# Refining a nanobody against a GNAT family acetyltransferase

A phenylalanine stands out as the lone aromatic residue in a largely hydrophobic site on the target, a GNAT family N-acetyltransferase from Enterobacterales. The binder is a nanobody. All structures and binding outcomes here are computational estimates, and none has been measured.

Target sequence: MGIQFRLAHASDVEAIFDVRTSVTENHLSRKEMQQMGITEATIAAMIAQGPCAWVAIDNGKIVGFSMILTDEGCLFSACVVPDYENKGIGRGLVSAAETELFKHHQIA

Starting nanobody: QVQLVESGGGLVQPGGRLRLSCAASGFPFPFYRMQWYRQSPGTERELVAAIRAIGGRTDYGDSVKGRFTISRDNAKTTVYLEMNSLKPEDTATYYCSARINGQNYWGRGTQVTVSS

Predicted complex (target, then binder):
């Protein structure tokens, strides 16, 4: 079982939302996210603008993601599907996100 | 293309109230910091209030703390500035701003005049 990490594409967005809604801790439904302005369309638009999200993939299936708000200098979200928890995947996703954040905030 | 359109300015007496609105389009609004700046003739633009992206903290210039409130409605892609206890020194053109990928974008401004 090889977990691969890569930058998210706009085409990953449905799977990202599936991951986000699969977790029990800090759960948000699609409706709750929509009320906050977080939709597949707005997330796809963020991804299209530049590096801001990463996915973890097992056998072609997205099992986790992370996302930053580059201009805010923060981690926005990181989630792993329950069956893949406690395998270091979350740390990998957060590490990728933090690396991108440091590129932007060290220059200031 | 980024568009920011301010409204709600006008003439008001000292001690009065106004609510400014900024309709935003052309970018994923919920994920970006929004700001209000103001400028009087012969001065530099100064930050009045800022609101961070989702779940975001607000910040205010010292001269407006306790009197002005910034808020946002992500579903309507609109940012607001509630202005209370207005003073003649608040007279200025008020500009909505979005900070996107390290660059500020500006509306055309709306005039607020506080005069007796």
């Amino acid at each position: 079982m090889g977990i691969q990490f890569r930058l998210a594409h706009a085409s990953d967005v449905e799977a990202i939302f599936d991951v986000r809604t699969s977790v029990t801790e800090n759960h948000l439904s699609r409706k709750e996210m929509q009320q906050m302005g977080i939709t597949e369309a707005t997330i796809a638009a963020m991804i299209a603008q530049g590096p801001c999200a990463w996915v973890a993939i097992d056998n072609g299936k997205i099992v986790g993601f992370s996302m930053i708000l580059t201009d805010e200098g923060c981690l926005f979200s990181a989630c792993v599907v329950p069956d893949y928890e406690n395998k270091g995947i979350g740390r990998g996703l957060v590490s990728a996100a933090e690396t991108e954040l440091f590129k932007h905030h060290q220059i200031a | 293309q980024v568009q920011l359109v301010e409204s709600g300015g006008g003439l008001v007496q000292p001690g009065g109230r106004l609510r400014l609105s900024c309709a935003a389009s052309g970018f994923p609004f919920p994920f970006y910091r929004m700001q209000w700046y103001r400028q009087s003739p012969g001065t530099e633009r100064e930050l009045v209030a800022a609101i961070r992206a989702i779940g975001g903290r607000t910040d205010y210039g010292d001269s407006v703390k306790g009197r002005f409130t910034i808020s946002r409605d992500n579903a309507k892609t609109t940012v607001y500035l509630e202005m209370n206890s207005l003073k003649p020194e608040d007279t200025a053109t008020y500009y909505c701003s979005a900070r996107i990928n390290g660059q500020n974008y500006w509306g055309r401004g709306t005039q607020v005049t506080v005069s007796s």

Numbering runs sequentially along each chain, without an antibody scheme. Every step makes substitutions in the running best, initially the starting nanobody, and is compared with it.

## 1. Phe31→Leu + Arg52→Gln

In the binder's CDR1, Phe31 nestles among target residues Ile38, Thr42, Ile43, Met46, Leu69 and Phe76. Arg52, in CDR2, forms a salt bridge with the target's Glu72. Predicted affinity decreases sharply, and no reliable pose emerges. Lost bulk, lost charge or both could be responsible.

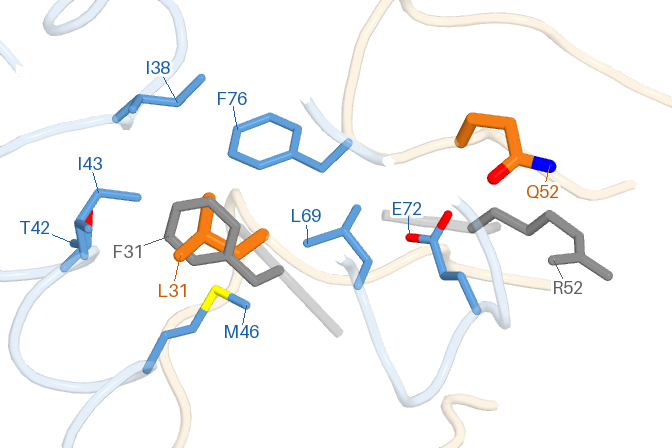
Phe31→Leu + Arg52→Gln near Ile38, Met46, Glu72 and Phe76, with old side chains gray, new ones orange and target residues blue. Dashes in these pictures mark polar contacts in a single prediction; the description keeps to bonds found in a majority of the models.

## 2. Arg99→Tyr + Gly102→Arg

Both CDR3 residues only graze the target's Asp71. Predicted affinity is essentially unchanged, and the running best stays. The replacements remain just as peripheral, so moving the positive charge creates no salt bridge.

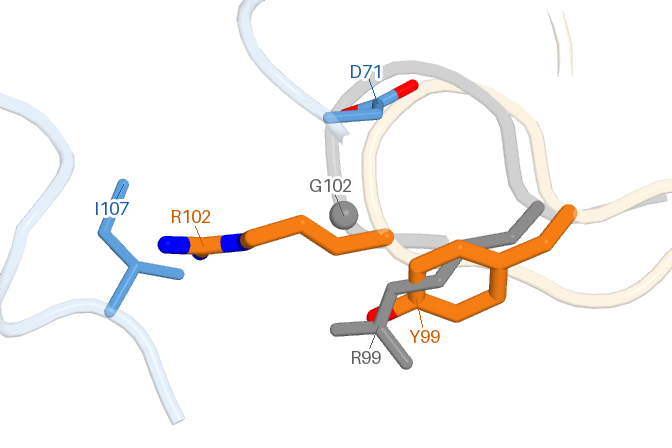
Arg99→Tyr + Gly102→Arg with target Asp71 and Ile107.

## 3. Phe27→Asn + Phe31→Leu

Phe27 of CDR1 brushes the target's Gln49, while Phe31 sits in the hydrophobic patch. The pair is expected to hurt. Its pose is uncertain, and the cost cannot be divided between the two missing rings.

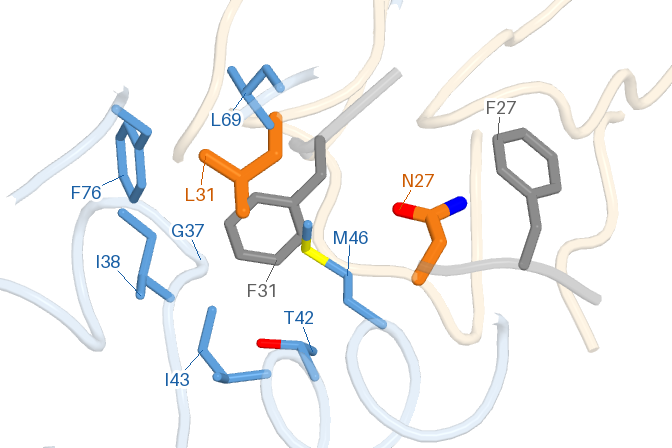
Phe27→Asn + Phe31→Leu with target Ile38, Met46, Leu69 and Phe76.

## 4. Pro28→His + Ile54→Tyr

CDR1's Pro28 rests on the target's helical Ala45, Met46 and Gln49, and CDR2's Ile54 lies against its Ile38 and Phe76. The modelled interface deteriorates badly, leaving no trustworthy pose. Either ring may be too large for the space.

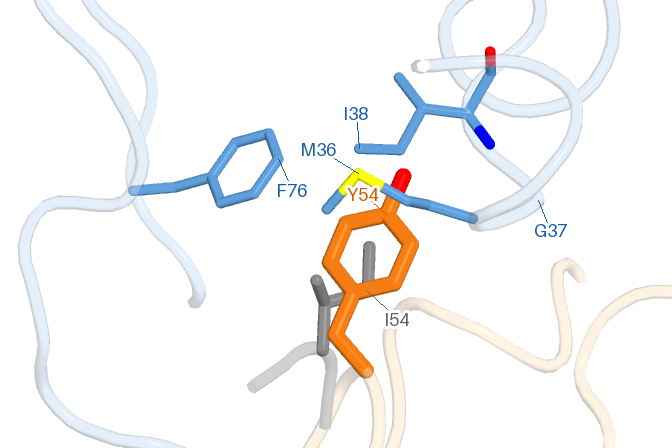
Ile54→Tyr, laid onto the earlier pose, with target Ile38 and Phe76.

## 5. Pro30→Phe + Asn101→Asp

Pro30 in CDR1 contacts the target's loop residue Gly37, and the backbone of Asn101 in CDR3 hydrogen-bonds to its Asp71. The combination is predicted to be highly damaging. Without a dependable pose, crowding at the loop and repulsion between aspartates are only possibilities.

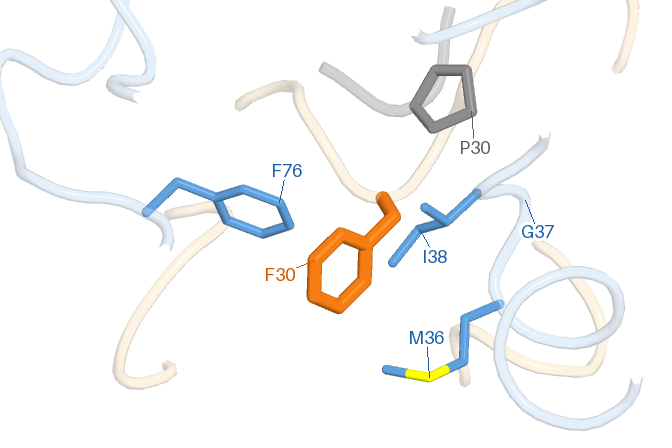
Pro30→Phe with target Met36, Gly37, Ile38 and Phe76.

## 6. Phe31→Asp + Asn101→His

Phe31 fills the target's hydrophobic patch, and Asn101 makes the backbone bond to its Asp71. Predicted affinity falls steeply, and the binder cannot be placed with confidence. Burying a carboxylate among nonpolar residues would be costly, though the histidine may contribute too.

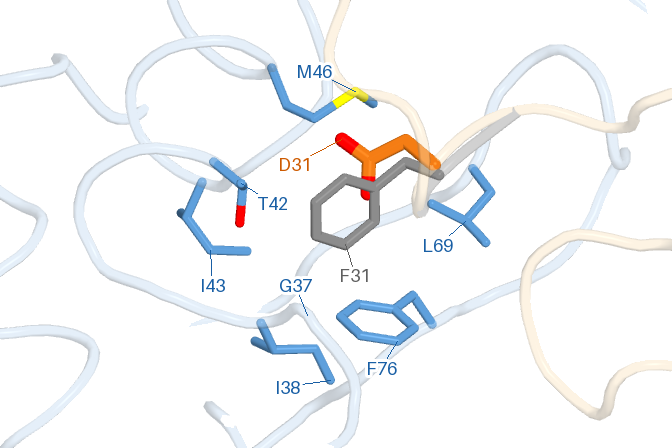
Phe31→Asp, laid onto the earlier pose, with target Ile38, Ile43, Met46 and Phe76.

## 7. Phe27→Ser

Phe27 has only glancing contact with the target's Gln49. Replacing it is expected to hurt. Serine is equally marginal there, so the contacts offer no explanation; the ring may instead support the shape of CDR1.

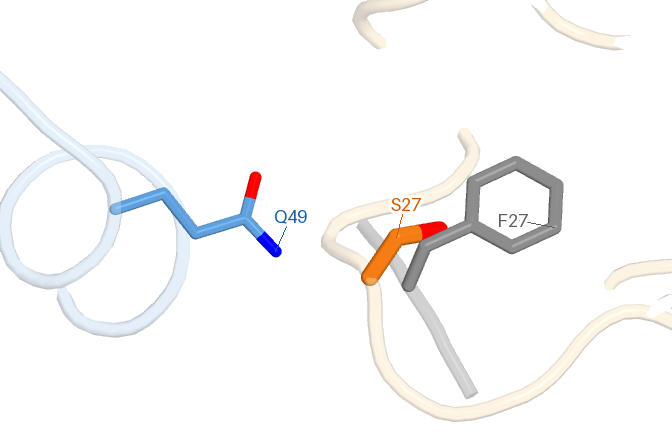
Phe27→Ser with target Gln49.

## 8. Tyr32→Ser + Arg33→Lys

In CDR1, Tyr32 leans on the target's Met46 and hydrogen-bonds to its Gln49, while Arg33 skims its Glu72. The modelled interface improves, and this becomes the running best. Ser32 makes no lasting contact and Lys33 stays marginal, but the binder's Pro30 now reaches the target's Thr42. Smaller side chains may let the loop settle, although neither substitution can be credited alone.

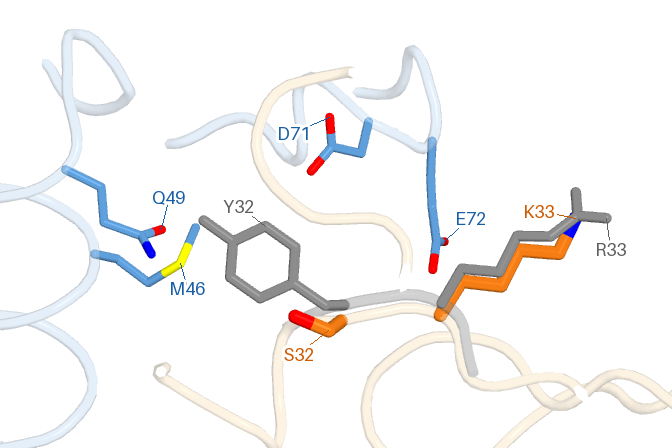
Tyr32→Ser + Arg33→Lys with target Met46, Gln49, Asp71 and Glu72.

## 9. Pro30→Ala + Arg52→His

Pro30 touches the target's Gly37 and Thr42, and Arg52 holds the salt bridge to its Glu72. Predicted affinity increases, and both substitutions are carried forward. Ala30 keeps the Gly37 contact, while His52 packs against Glu72 and hydrogen-bonds to it. The binder's Pro28 picks up Thr42, its Ala53 meets Glu72, and its Asn101 bonds to the backbone of target Gln49. A closer overall fit seems to outweigh the lost salt bridge.

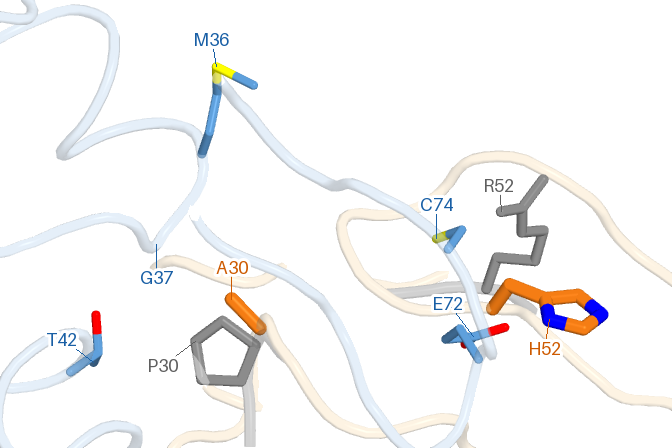
Pro30→Ala + Arg52→His with target Gly37, Thr42 and Glu72.

## 10. Phe31→Leu + Asn101→Ser

Phe31 spans the hydrophobic patch, and Asn101 hydrogen-bonds to the target's Gln49 and Asp71. The pair is expected to hurt considerably. Ser101 still bonds to both partners, but the pose shifts. Leu31 retains target Ile38, Leu69 and Phe76 and loses the helical Thr42, Ile43 and Met46, while the binder's Pro28 leaves Ala45 and Gln49. Leucine may be too small to bridge helix and strands.

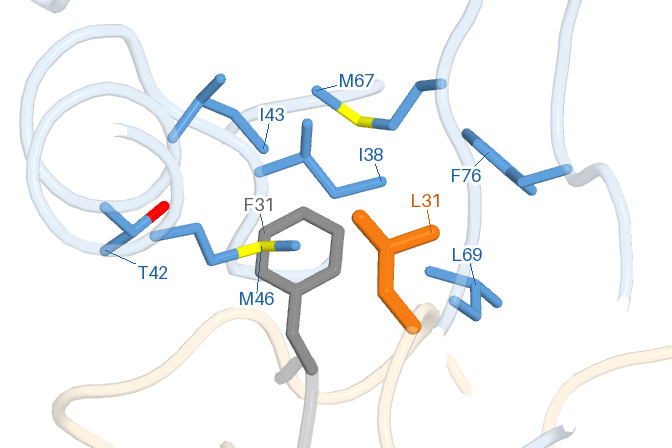
Phe31→Leu with target Ile38, Thr42, Ile43, Met46, Leu69 and Phe76.

## 11. Pro28→Ile + Phe31→Trp

Pro28 lies along the target's Thr42, Ala45, Met46 and Gln49, beside the patch that holds Phe31. Predicted affinity drops heavily, and no convincing pose is found. Tryptophan could overfill the patch, or losing proline could loosen CDR1.

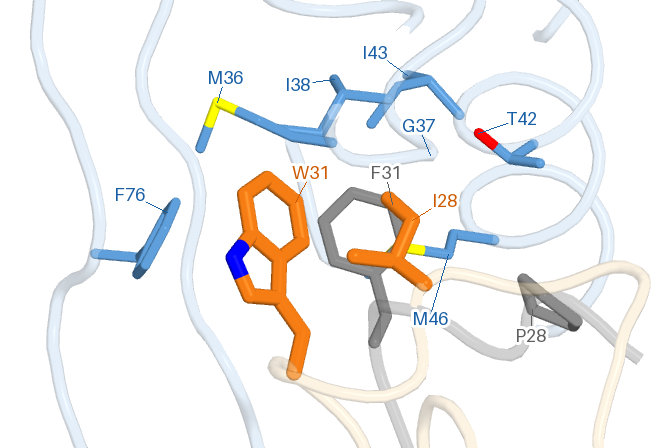
Pro28→Ile + Phe31→Trp with target Ile38, Thr42, Ile43, Met46 and Phe76.

## 12. His52→Arg + Asn101→Arg

His52 hydrogen-bonds to the target's Glu72, and Asn101 to its Gln49 and Asp71. The modelled interface deteriorates markedly. Yet Arg52 restores the salt bridge, and Arg101 keeps both bonds while packing on target Gln49 and Gly50. The binder's Phe31 loses Thr42 and its Arg99 loses Asp71, which only partly explains the decline. The long side chains may disturb the fit.

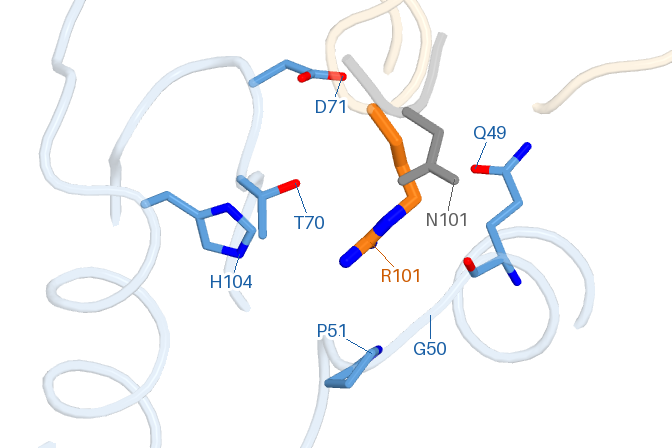
Asn101→Arg with target Gln49, Gly50 and Asp71.

## 13. His52→Asn + Ile54→Tyr

In CDR2, His52 engages the target's Glu72, and Ile54 covers its Ile38 and Phe76. The change is predicted to be very damaging. Asn52 scarcely reaches Glu72, Tyr54 keeps only Phe76, and the pose moves, pulling the binder's Pro28 off target Ala45, Met46 and Gln49. A poorly fitting CDR2 appears to displace CDR1 too.

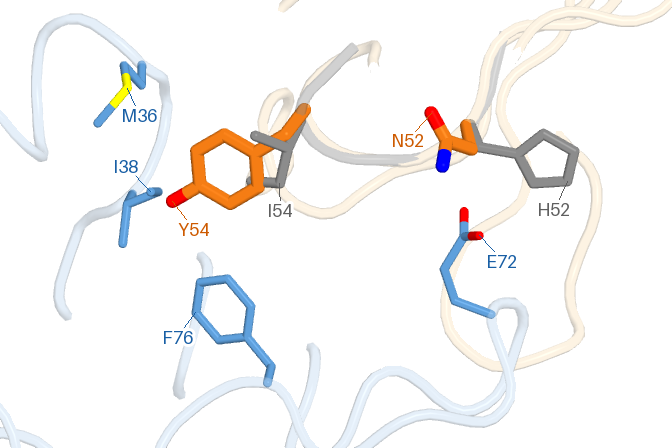
His52→Asn + Ile54→Tyr with target Ile38, Glu72 and Phe76, the old binder laid onto the new pose.

## 14. Ile54→Val + Asn101→Arg

Ile54 contacts the target's Ile38 and Phe76, while Asn101 bonds to its Gln49 and Asp71. Predicted affinity decreases. Val54, a carbon shorter, loses Ile38. Arg101 behaves as in step 12, and the binder's Arg99 again leaves Asp71. Either the thinner packing or the arginine could account for the loss.

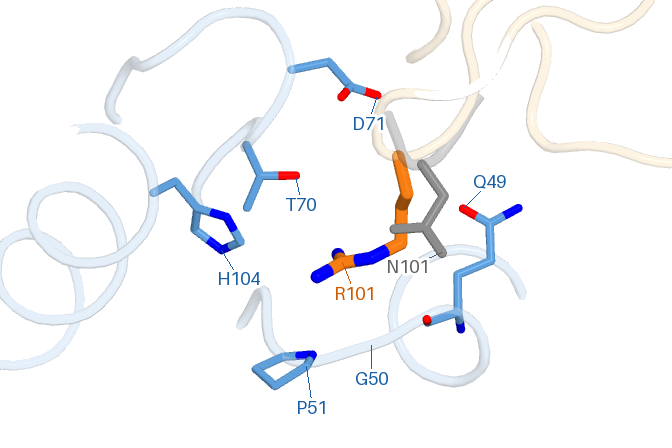
Asn101→Arg with target Gln49, Gly50, Thr70 and Asp71.

## 15. Arg99→Tyr

In the running best, Arg99 lies against the target's Asp71. Tyrosine is expected to hurt severely, and the resulting pose is unreliable. The same substitution was predicted to be tolerated in step 2, where position 99 was peripheral and Gly102→Arg supplied another positive charge. Its cost apparently depends on context.

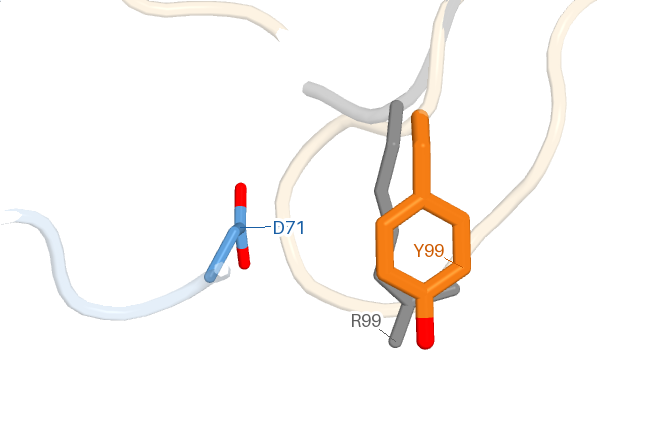
Arg99→Tyr, laid onto the earlier pose, with target Asp71.

## 16. Ser32→His

Ser32 has no persistent contact with the target. Histidine is predicted to be advantageous and joins the running best. It packs on target Met46 and hydrogen-bonds to Gln49, as tyrosine once did, and the binder's Phe31 gains Met67. Arg99's contact with Asp71 and Asn101's bond to Gln49 disappear. The compact polar ring probably recovers tyrosine's interactions in less space.

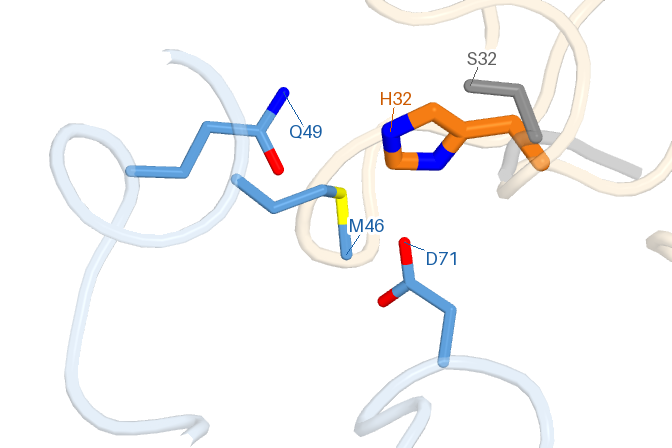
Ser32→His with target Met46, Gln49 and Asp71.

## 17. Phe31→Leu

Phe31 now touches the target's Ile38, Thr42, Ile43, Met46, Met67, Leu69 and Phe76. The modelled interface deteriorates greatly, with no credible pose. Because leucine is the only change here, hydrophobicity alone looks insufficient: the patch seems to need phenylalanine's broad, flat ring.

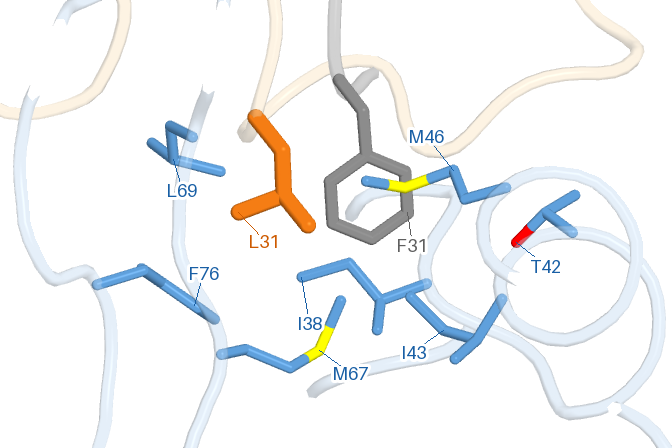
Phe31→Leu with target Ile38, Met46, Met67, Leu69 and Phe76.

## 18. Pro28→Leu

Pro28 sits on the target's Thr42, Ala45 and Met46. Predicted affinity decreases. Leucine keeps these contacts, but the binder's Phe31 loses Met67, and its His32 trades the bond to target Gln49 for one to Asp71. Proline's rigidity may help position its CDR1 neighbors.

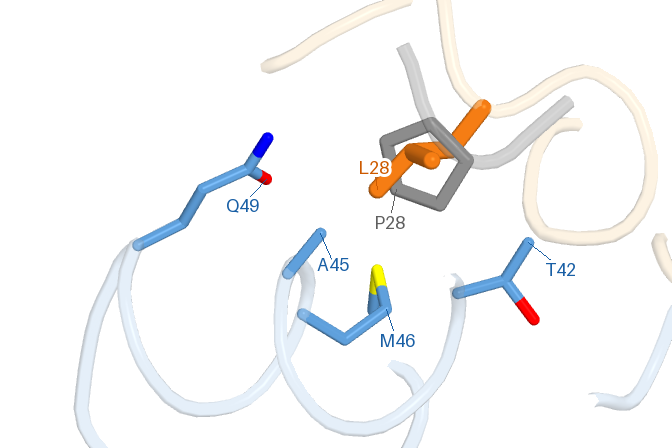
Pro28→Leu with target Thr42, Ala45, Met46 and Gln49.

## The resulting design

The overall best comes from step 16 and carries Pro30→Ala + Tyr32→His + Arg33→Lys + Arg52→His. Its predicted affinity is far above that of the start, and its interface is modelled with confidence.

Final nanobody: QVQLVESGGGLVQPGGRLRLSCAASGFPFAFHKMQWYRQSPGTERELVAAIHAIGGRTDYGDSVKGRFTISRDNAKTTVYLEMNSLKPEDTATYYCSARINGQNYWGRGTQVTVSS

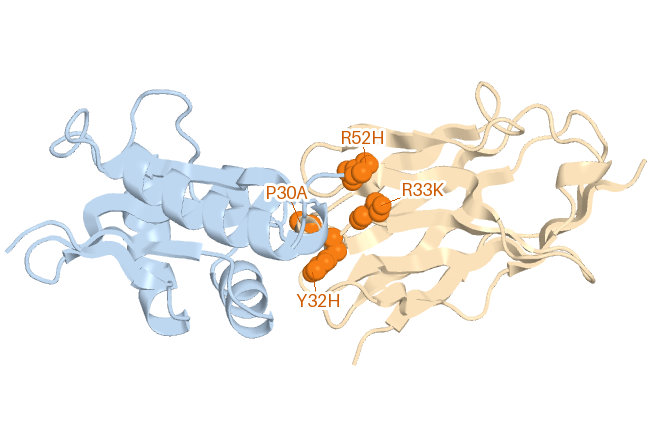
The whole final complex, with the target pale blue, the binder pale orange and side chains that differ from the start as orange spheres.

## What this target wants

The predictions favor an interface centered on the binder's Phe31, wedged between the target's helix and strands, with Ile54 covering target Ile38 and Phe76 alongside. Around this core they favor compact residues: rigid Pro28 on the helix, small Ala30 by target Gly37, and His32 against target Met46 and Gln49.

At the acidic edge, the favored design meets target Glu72 with His52 and Ala53, and target Asp71 with the backbone of Asn101 and Gly102. Its framework residues Asn74 and Ala75 add contacts to target Met36 and Gln35. Support for the choices at binder positions 30, 33, 52, 54 and 101 comes only from paired substitutions.

The predictions argue against replacing Phe31 or Pro28, against bulky additions around the core, and against adding arginine merely to match a charge. They also favor keeping the binder's Phe27 and Arg99, whose modest contacts understate the predicted cost of changing them.